The target is a PilZ domain-containing protein from Alphaproteobacteria.

Target sequence: MTTSSVKKGAEKIQSIREGLSYMRAHKRRTVVWPATFYVANFEFSSTLYDISLSGIRIKLPLPLANGTEASVKIRNKVQLKARVVWHAGEFLGLQFIDDADEVRDALGDMATGLY

Starting nanobody, numbered sequentially along the chain: QVQLVESGGGLVQAGGSLRLSCAASGFTISNSVGYWYRQAPGKEREWVAAILLGLGSTRYADSVKGRFTISRDNAKNTVYLQMNSLKPEDTAVYYCNVAESGRSGGGGEYWGQGTQVTVSA

This is the structural model for those sequences.
Amino acid sequence: MTTSSVKKGAEKIQSIREGLSYMRAHKRRTVVWPATFYVANFEFSSTLYDISLSGIRIKLPLPLANGTEASVKIRNKVQLKARVVWHAGEFLGLQFIDDADEVRDALGDMATGLY
Amino acid sequence: QVQLVESGGGLVQAGGSLRLSCAASGFTISNSVGYWYRQAPGKEREWVAAILLGLGSTRYADSVKGRFTISRDNAKNTVYLQMNSLKPEDTAVYYCNVAESGRSGGGGEYWGQGTQVTVSA
């Protein structure tokens, strides 16, 4: 138990760090798009301010812990699963759970110029 | 029908404290998010604090962390902002806002009229 718990904790920290590096490796595009954020039984309207194949930044000052799983419906067109990875001021940073190829396919035309 | 009424503002010397209240009526707060915003003369409205009214988790703007505390009393259907160690820069009209989850059409957001807080040097 103790050894397993420590190993799981270390693997979780490493996974978070790798996820953040993964997000930084993808090109971001500045947008101003409507979005609907879903977490637990909550549904909130928000605005998406940048997007990449790995994640998005939305203006929604919700008090959520990092690692919280959610989903976002972008421009009322596509809904993608994501997790909270940071927040600053009124913004939440979200990482998509699906990989970049799956995200590109789901976004369709909205993925133009993303790599 | 749905109303938010802020109270508790006033004039206070720097270093002092005030407690703002936001009494809500006409809706269920269990699936709502309570917010405090403020607007100083000539500036854009800025976010101050948020609370998930059902769960009680909170979040604060960096400028007020450690000095302000958002809370609620669900029995009284009221959201509070305890403001300690006040600075002249905190001078603003403070607004309560409640965003109700699950409303389609984007209409679940309610605002009060605001309460003035003035902090003298």
């Amino acid at each position: 138990m103790t050894t397993s718990s420590v190993k799981k904790g270390a693997e979780k920290i490493q996974s978070i760090r790798e996820g953040l590096s993964y997000m930084r490796a993808h090109k971001r595009r500045t947008v101003v798009w409507p979005a609907t954020f879903y977490v637990a039984n909550f549904e909130f309207s928000s605005t998406l301010y940048d997007i990449s194949l790995s994640g998005i930044r939305i203006k929604l000052p919700l008090p959520l812990a990092n690692g919280t799983e959610a989903s976002v419906k972008i421009r009322n067109k596509v809904q993608l699963k994501a997790r909270v990875v940071w927040h600053a001021g009124e913004f939440l940073g979200l990482q998509f759970i699906d990989d970049a190829d799956e995200v590109r396919d789901a976004l369709g035309d909205m993925a133009t110029g993303l790599y | 029908q749905v109303q938010l009424v802020e109270s508790g503002g006033g004039l206070v010397q720097a270093g002092g404290s005030l407690r703002l209240s936001c009494a809500a009526s006409g809706f269920t707060i269990s699936n709502s998010v309570g917010y405090w915003y403020r607007q100083a003369p000539g500036k854009e409205r800025e976010w101050v604090a948020a609370i998930l009214l059902g769960l009680g988790s909170t979040r604060y703007a960096d400028s007020v962390k450690g000095r302000f505390t958002i809370s609620r009393d669900n029995a009284k259907n009221t959201v509070y902002l305890q403001m300690n160690s006040l600075k002249p820069e905190d001078t603003a009209v403070y607004y309560c806002n409640v965003a109700e989850s699950g409303r389609s059409g984007g209409g679940g957001e309610y605002w009060g009229q605001g309460t003035q807080v003035t902090v003298s040097a």

Every structure and outcome here is computed rather than measured, so treat the effects on binding as plausible guesses.

## Trial 1: positions 30, 59 and 99

We begin with p.Ser30Arg + p.Arg59Met + p.Ala99Leu in the binder. Ser30 grazes the target's Phe42, Arg59 rests on its Pro63 and His87, and Ala99 just reaches its Phe44.

The variant is expected to be a much stronger binder and becomes the running best. Met59 adds target Pro61 and Leu62, Leu99 settles against Phe44, and Arg30 has no lasting contact. Binder Tyr35 also gains a hydrogen bond to Pro61's backbone. Better coverage of nonpolar surface probably helps, though we cannot credit one swap.

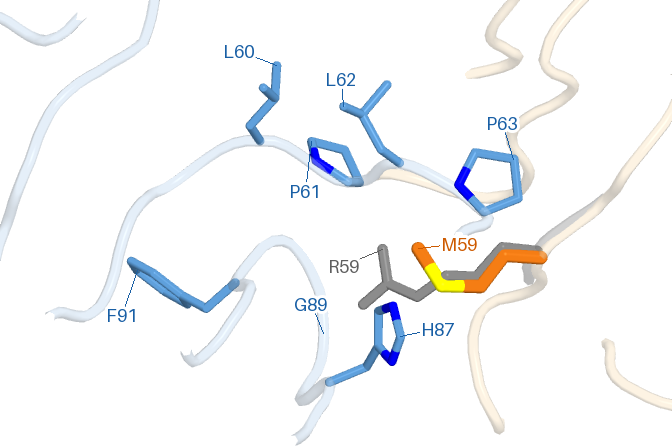
The p.Arg59Met swap near target Pro61, Leu62, Pro63 and His87, with the old side chain gray, the new one orange and the target's residues blue. Only one of the repeated predictions is pictured each time, with dashes for its possible hydrogen bonds; some don't hold up in repeat predictions, and the text doesn't count them.

## Trial 2: positions 54, 59 and 102

Next comes p.Gly54Pro + p.Met59Arg + p.Gly102Leu. Gly54 has no steady partner, Met59 covers target Pro61, Leu62, Pro63 and His87, and Gly102 pairs backbone to backbone with target Glu43.

This ranks far lower. Pro54 meets Phe42, and Leu102 lies against Glu43 and Phe44. Arg59 hydrogen-bonds to target His87 and the Leu64 backbone but leaves Pro61 and Leu62, and binder Tyr35 loses its bond. The new polar contacts may not repay the lost packing.

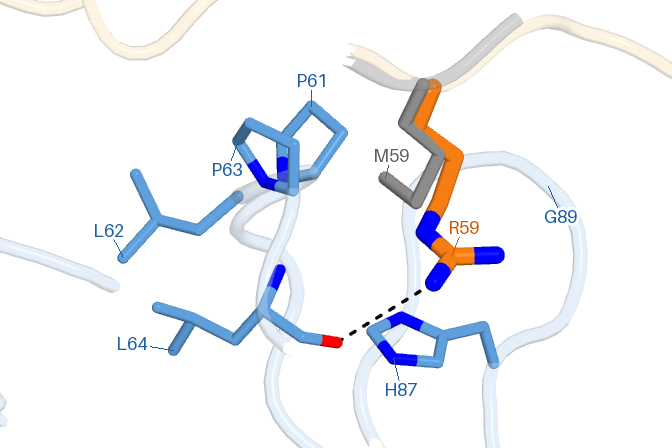
The p.Met59Arg swap beside target Pro61, Pro63, Leu64 and His87.

## Trial 3: positions 52 and 101

Now consider p.Leu52Trp + p.Ser101Thr. Leu52 sits against target Phe42, Phe44 and Pro63. Ser101 touches both phenylalanines and hydrogen-bonds to the target's Glu43 backbone.

The pair is predicted to impair binding severely. No reliable pose emerges, so we can only suspect that tryptophan's bulk or threonine's branch crowds the aromatic patch.

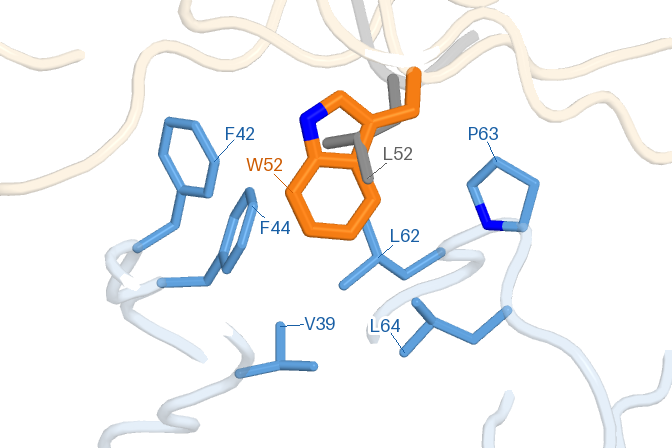
The p.Leu52Trp swap near target Phe42, Phe44 and Pro63.

## Trial 4: positions 59 and 102

In p.Met59Phe + p.Gly102Leu, we replace the methionine lying across target Pro61, Leu62, Pro63 and His87, and the glycine paired with target Glu43.

We get what is expected to be a much weaker binder, with no dependable placement. A rigid ring may fit less well than flexible methionine, although Leu102 could also contribute.

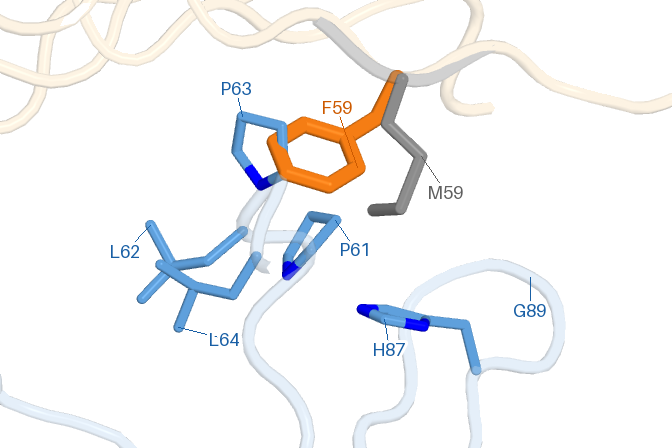
The p.Met59Phe swap, overlaid on the earlier pose, by target Pro61, Pro63 and His87.

## Trial 5: positions 33, 50 and 58

Here we have p.Val33Met + p.Ala50Pro + p.Thr58Val. Val33 contacts target Phe44 and Leu62, Ala50 brushes Pro61 and Pro63, and Thr58 brushes Pro63.

These swaps are predicted to destabilize the complex greatly. Met33 adds Phe42, Pro50 loses contact and Val58 skims target Leu64. The whole binder shifts: its Tyr35 slides from Pro61 to Leu62 and Pro63, and its Tyr37 loses a hydrogen bond to target Glu90. Proline may distort the strand leading into CDR2.

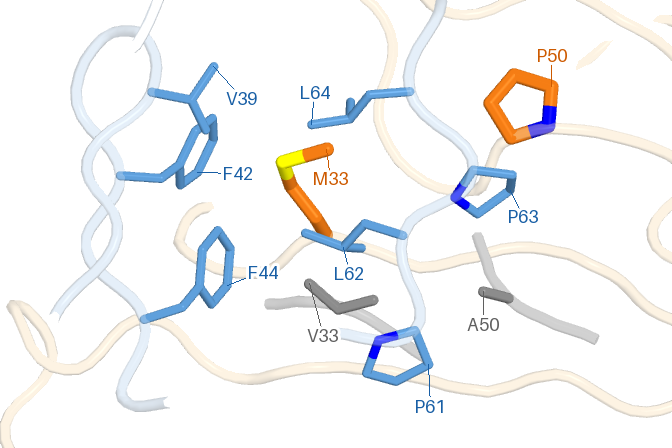
The p.Val33Met and p.Ala50Pro swaps near target Phe42, Phe44, Pro61 and Leu62.

## Trial 6: positions 32, 57 and 101

Take p.Ser32Arg + p.Ser57Gly + p.Ser101Ala. Ser32 has no regular contact. Ser57 touches target Pro63 and hydrogen-bonds to its backbone, while Ser101 bonds to target Glu43's backbone beside Phe42 and Phe44.

The variant ranks far below the running best. Ala101 still touches the rings, Gly57 hardly reaches Pro63, and Arg32 finds no partner. The serines' hydrogen bonds vanish, as does binder Tyr37's to Glu90, which plausibly explains the drop.

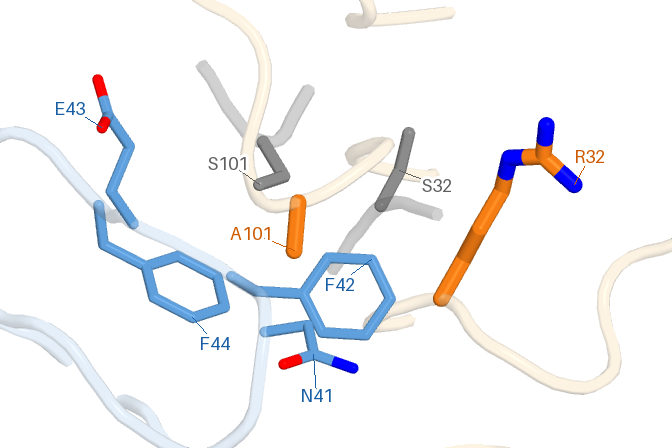
The p.Ser101Ala and p.Ser32Arg swaps, with target Phe42, Glu43 and Phe44.

## Trial 7: positions 59 and 101

The swaps p.Met59Arg + p.Ser101Gly alter the methionine on the target's Pro61 loop and the serine bonded to its Glu43 backbone.

Together they are predicted to impair binding sharply, and the pose is uncertain. Losing both a nonpolar contact and a hydroxyl could loosen separate parts of the interface at once.

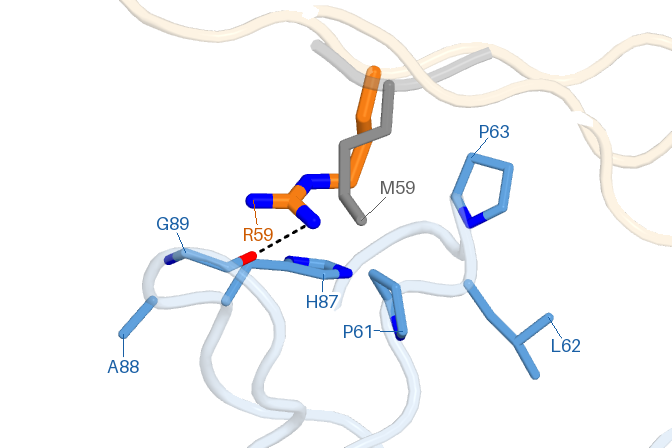
The p.Met59Arg swap near target Pro61, Pro63 and His87.

## Trial 8: positions 35, 101 and 102

We turn to p.Tyr35Ser + p.Ser101Asn + p.Gly102Leu. Tyr35 leans on target Pro61 and bonds to its backbone. Ser101 touches target Phe42 and Phe44, and both it and Gly102 bond to Glu43's backbone.

This combination is predicted to stabilize the complex, and it becomes the running best. Asn101 preserves serine's contacts, and Leu102 keeps the backbone pairing while covering Glu43 and Phe44. Ser35 only skims Pro61. Binder Ala50 gains Pro61 and Leu52 gains Leu62, while Val33 leaves Leu62, and Leu52 and Ser57 stop pressing on Pro63.

Added packing around preserved hydrogen bonds may be the benefit. Notice that Leu102 also appeared in trials 2 and 4, so the accompanying swaps matter.

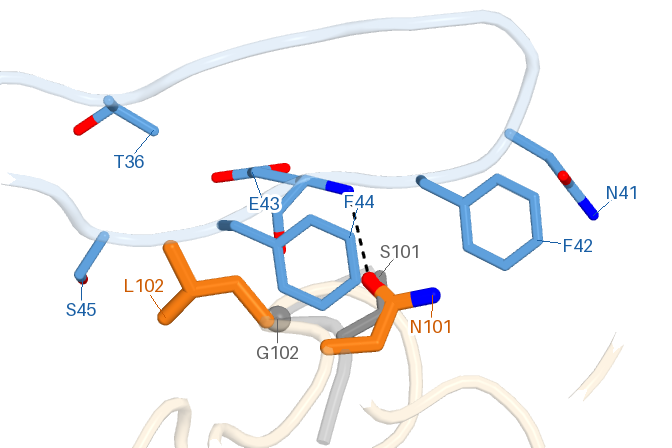
The p.Ser101Asn and p.Gly102Leu swaps along target Phe42, Glu43 and Phe44.

## Trial 9: positions 52, 55 and 99

Next is p.Leu52Ser + p.Leu55Gly + p.Leu99Ile. Leu52 touches target Phe42, Phe44 and Leu62, Leu55 touches Phe42, and Leu99 touches Phe44.

The result is expected to be a far weaker binder, and it finds no convincing pose. Serine and glycine remove much of the hydrocarbon facing the target's rings, the likeliest cost.

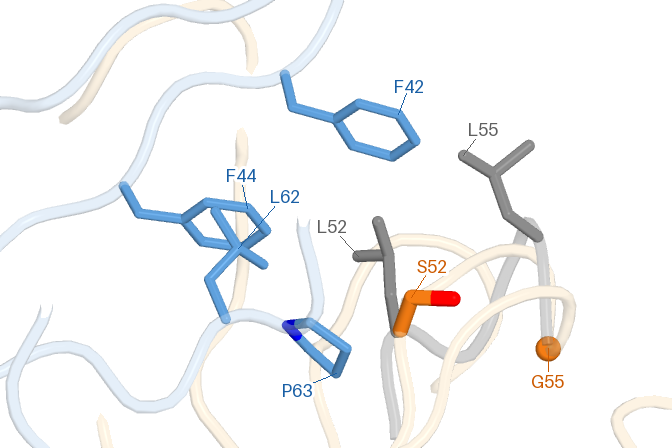
The p.Leu52Ser and p.Leu55Gly swaps, overlaid on the earlier pose, by target Phe42, Phe44 and Leu62.

## Trial 10: positions 33 and 54

With p.Val33Met + p.Gly54Ala, we change a valine resting on target Phe44 and a glycine with no steady contact.

The design ranks higher and takes over as the running best. Met33 spans target Phe44, Pro61 and Leu62, and Ala54 meets Phe42. Both seem to fill space over nonpolar surface. Met33's presence here suggests that trial 5 suffered from its other swaps, or from the different surroundings.

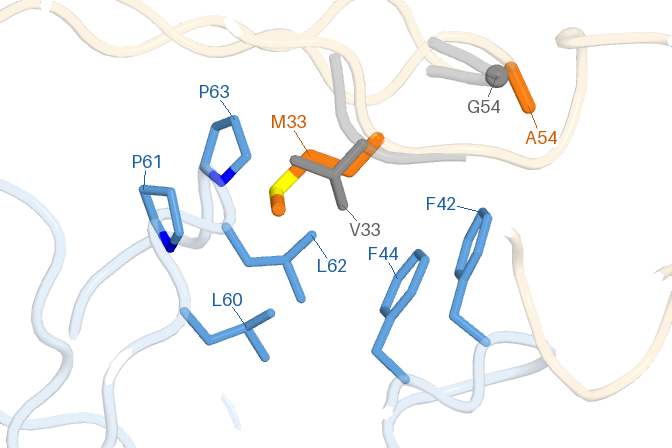
The p.Val33Met and p.Gly54Ala swaps near target Phe42, Phe44, Pro61 and Leu62.

## Trial 11: positions 32 and 55

Now we try p.Ser32Thr + p.Leu55Phe. Ser32 lightly touches target Phe44, and Leu55 lies on target Phe42.

A large destabilization of the complex is predicted. Neither new residue holds a contact. Phenylalanine is hydrophobic too, but its shape apparently cannot reproduce leucine's fit against Phe42.

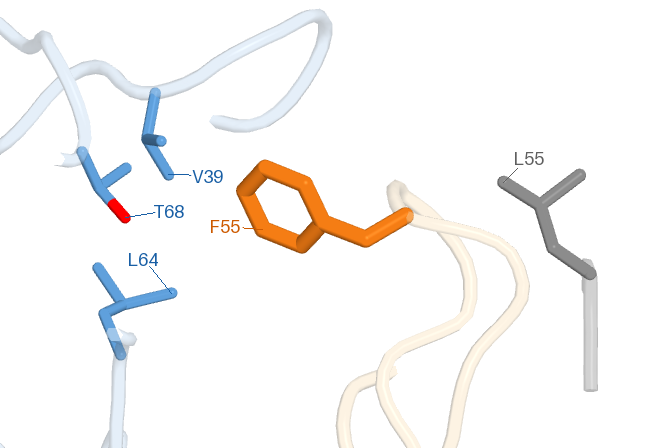
The p.Leu55Phe swap, with the old binder overlaid on the new pose, near target Val39, Leu64 and Thr68.

## Trial 12: positions 51, 103 and 107

Consider p.Ile51Leu + p.Arg103Asp + p.Gly107Ser. Arg103 lies along target Asn41 and Glu43, while Ile51 and Gly107 just brush target Pro63 and Ser45, respectively.

This set ranks much lower and gives no trustworthy pose. Aspartate would put a negative charge near Glu43, so repulsion is one candidate explanation.

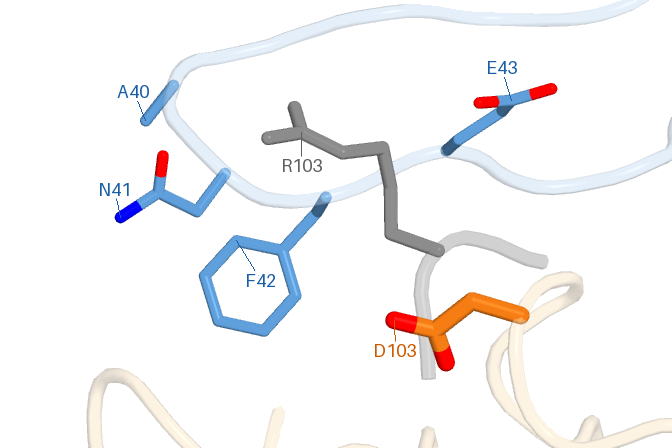
The p.Arg103Asp swap, overlaid on the earlier pose, beside target Asn41 and Glu43.

## Trial 13: positions 55 and 103

The pair p.Leu55Gln + p.Arg103Glu replaces the leucine on target Phe42 and the arginine on target Asn41 and Glu43.

Binding is predicted to be badly impaired, with the placement unresolved. Again an acid may clash with Glu43, and glutamine offers a polar tip to a nonpolar ring.

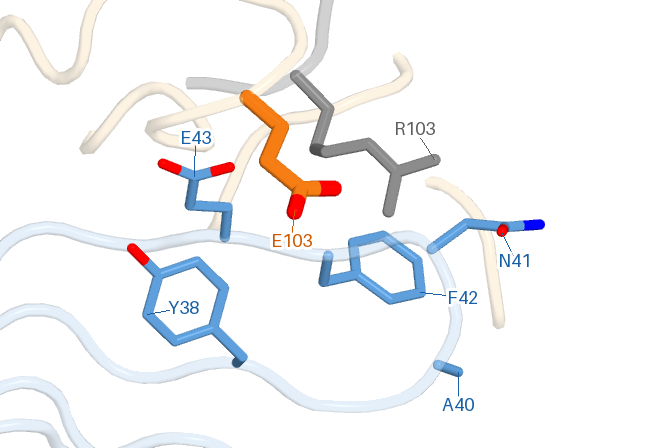
The p.Arg103Glu swap, overlaid on the earlier pose, near target Asn41 and Glu43.

## Trial 14: positions 51, 59 and 100

We move to p.Ile51Val + p.Met59Tyr + p.Glu100His. Met59 now contacts target Pro61, Pro63 and His87. Ile51 grazes Pro63, and Glu100 grazes target Glu43 and Phe44.

Here the expectation is a much weaker binder. With no credible pose the cause stays open, but the result echoes the earlier ring at position 59.

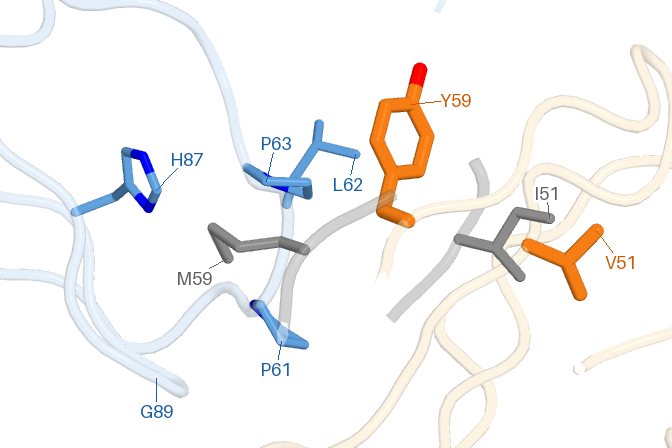
The p.Met59Tyr and p.Ile51Val swaps near target Pro61, Pro63 and His87.

## Trial 15: positions 59, 100 and 103

In p.Met59Ile + p.Glu100Leu + p.Arg103Tyr, Met59 starts on target Pro61, Pro63 and His87, Glu100 at the fringe of Glu43 and Phe44, and Arg103 on Asn41 and Glu43.

The variant ranks far lower. Ile59 misses Pro61, Leu100 and Tyr103 keep their predecessors' partners, and binder Ser57 regains packing on Pro63. These modest changes hardly explain so large a fall, though shorter reach at 59 and lost positive charge at 103 may contribute.

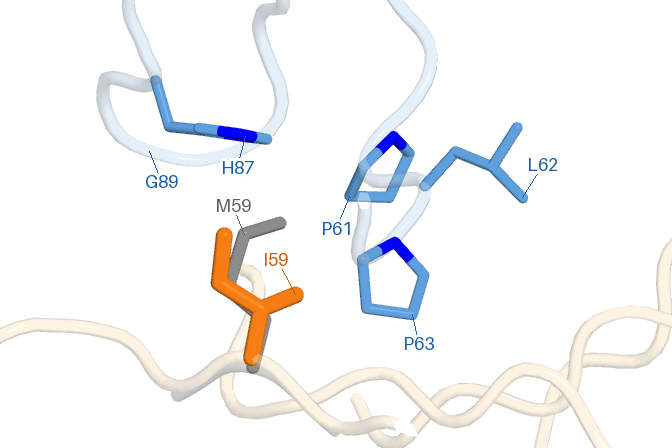
The p.Met59Ile swap beside target Pro61, Pro63 and His87.

## Trial 16: positions 31, 33 and 102

Next we have p.Asn31Tyr + p.Met33Phe + p.Leu102Met. Asn31 skims target Phe42 and Phe44, Met33 spans Phe44, Pro61 and Leu62, and Leu102 pairs with Glu43's backbone while covering Glu43 and Phe44.

The swaps are predicted to impair binding. Tyr31 and Met102 keep the same contacts, and Phe33 adds target Leu60 and Pro63, but binder Leu52 loses Leu62. The ring may touch more at the price of crowding a neighbor.

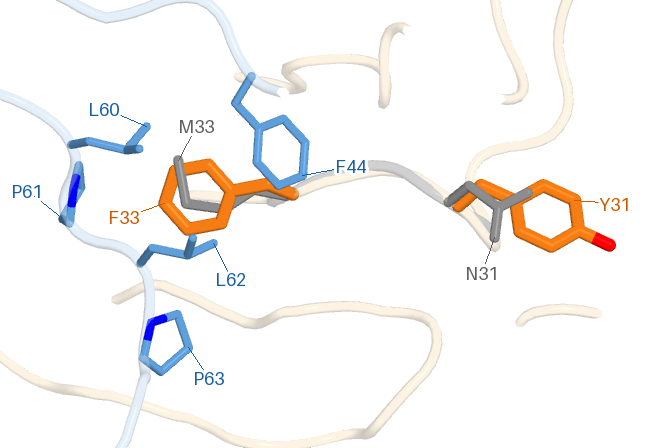
The p.Met33Phe and p.Asn31Tyr swaps, with target Phe44 and Leu60 through Pro63.

## Trial 17: positions 33, 102 and 103

Take p.Met33Trp + p.Leu102His + p.Arg103Asn. Met33 bridges target Phe44, Pro61 and Leu62, while Leu102 and Arg103 line the target's Asn41 to Phe44 stretch.

This is predicted to destabilize the complex substantially, and no clear pose appears. Tryptophan may be too large, while the CDR3 swaps give up a nonpolar side chain and a positive charge.

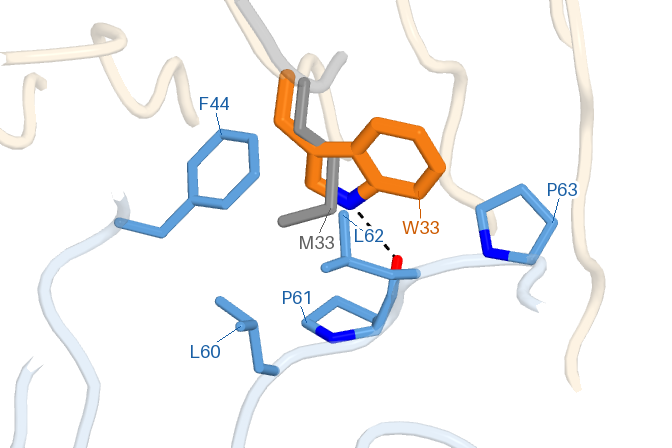
The p.Met33Trp swap near target Phe44, Pro61 and Leu62.

## Trial 18: positions 52 and 99

The swaps p.Leu52Pro + p.Leu99Pro replace leucines that both touch target Phe44, with Leu52 also on Phe42 and Leu62.

The design ranks much lower and cannot be placed with confidence. Proline has less reach and restricts the backbone, so packing and loop shape could both suffer.

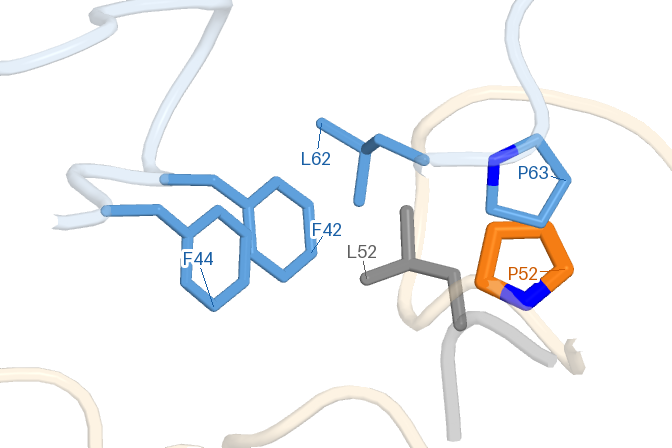
The p.Leu52Pro swap, overlaid on the earlier pose, by target Phe42, Phe44 and Leu62.

## Trial 19: positions 59 and 102

Now comes p.Met59Trp + p.Leu102His. Met59 lies on target Pro61, Pro63 and His87, and Leu102 on target Glu43 and Phe44.

A far weaker binder is expected, with no settled pose. Another ring at 59 may fit poorly, and polar histidine may be a poor cover for Phe44.

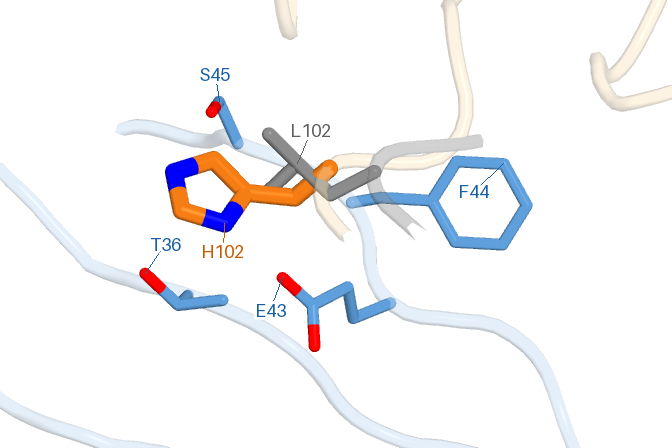
The p.Leu102His swap beside target Glu43 and Phe44.

## What this target wants

The overall best is the design from trial 10, which also carries the swaps of trials 1 and 8. It ranks far higher than the start, and its interface is predicted with confidence.

Its sequence: QVQLVESGGGLVQAGGSLRLSCAASGFTIRNSMGSWYRQAPGKEREWVAAILLALGSTMYADSVKGRFTISRDNAKNTVYLQMNSLKPEDTAVYYCNVLENLRSGGGGEYWGQGTQVTVSA

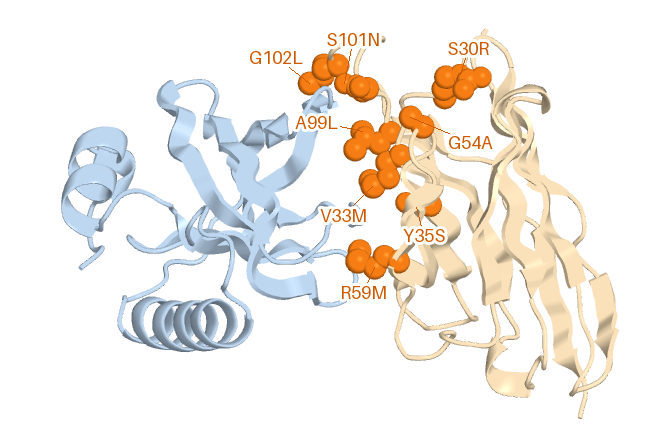
The final complex, with the target pale blue, the binder pale orange and side chains that differ from the start as orange spheres.

The predictions favor aliphatic side chains over the target's Phe42, Phe44 and Pro61 to Pro63 loop. On the binder, that means flexible methionines at 33 and 59, leucines at 52, 55, 99 and 102, and small alanines at 50 and 54. Framework Trp47 adds packing on target Pro61, Gly89 and Glu90.

They also favor hydrogen bonds around that core. Binder Asn101 bonds to the backbone of target Asn41 and Glu43, Leu102 pairs with Glu43's backbone, Ser57 bonds to Pro63's backbone, and Tyr37 bonds to Glu90. Beside the target's acidic Glu43, arginine is the preferred residue at 103.

The predictions disfavor aromatic rings at binder positions 33, 52, 55 and 59, prolines at 50, 52, 54 and 99, acids at 103, histidine at 102, and stripping the polar side chains from 57 and 101. Because no swap was tried alone, these are patterns across combinations, and each individual preference remains an inference.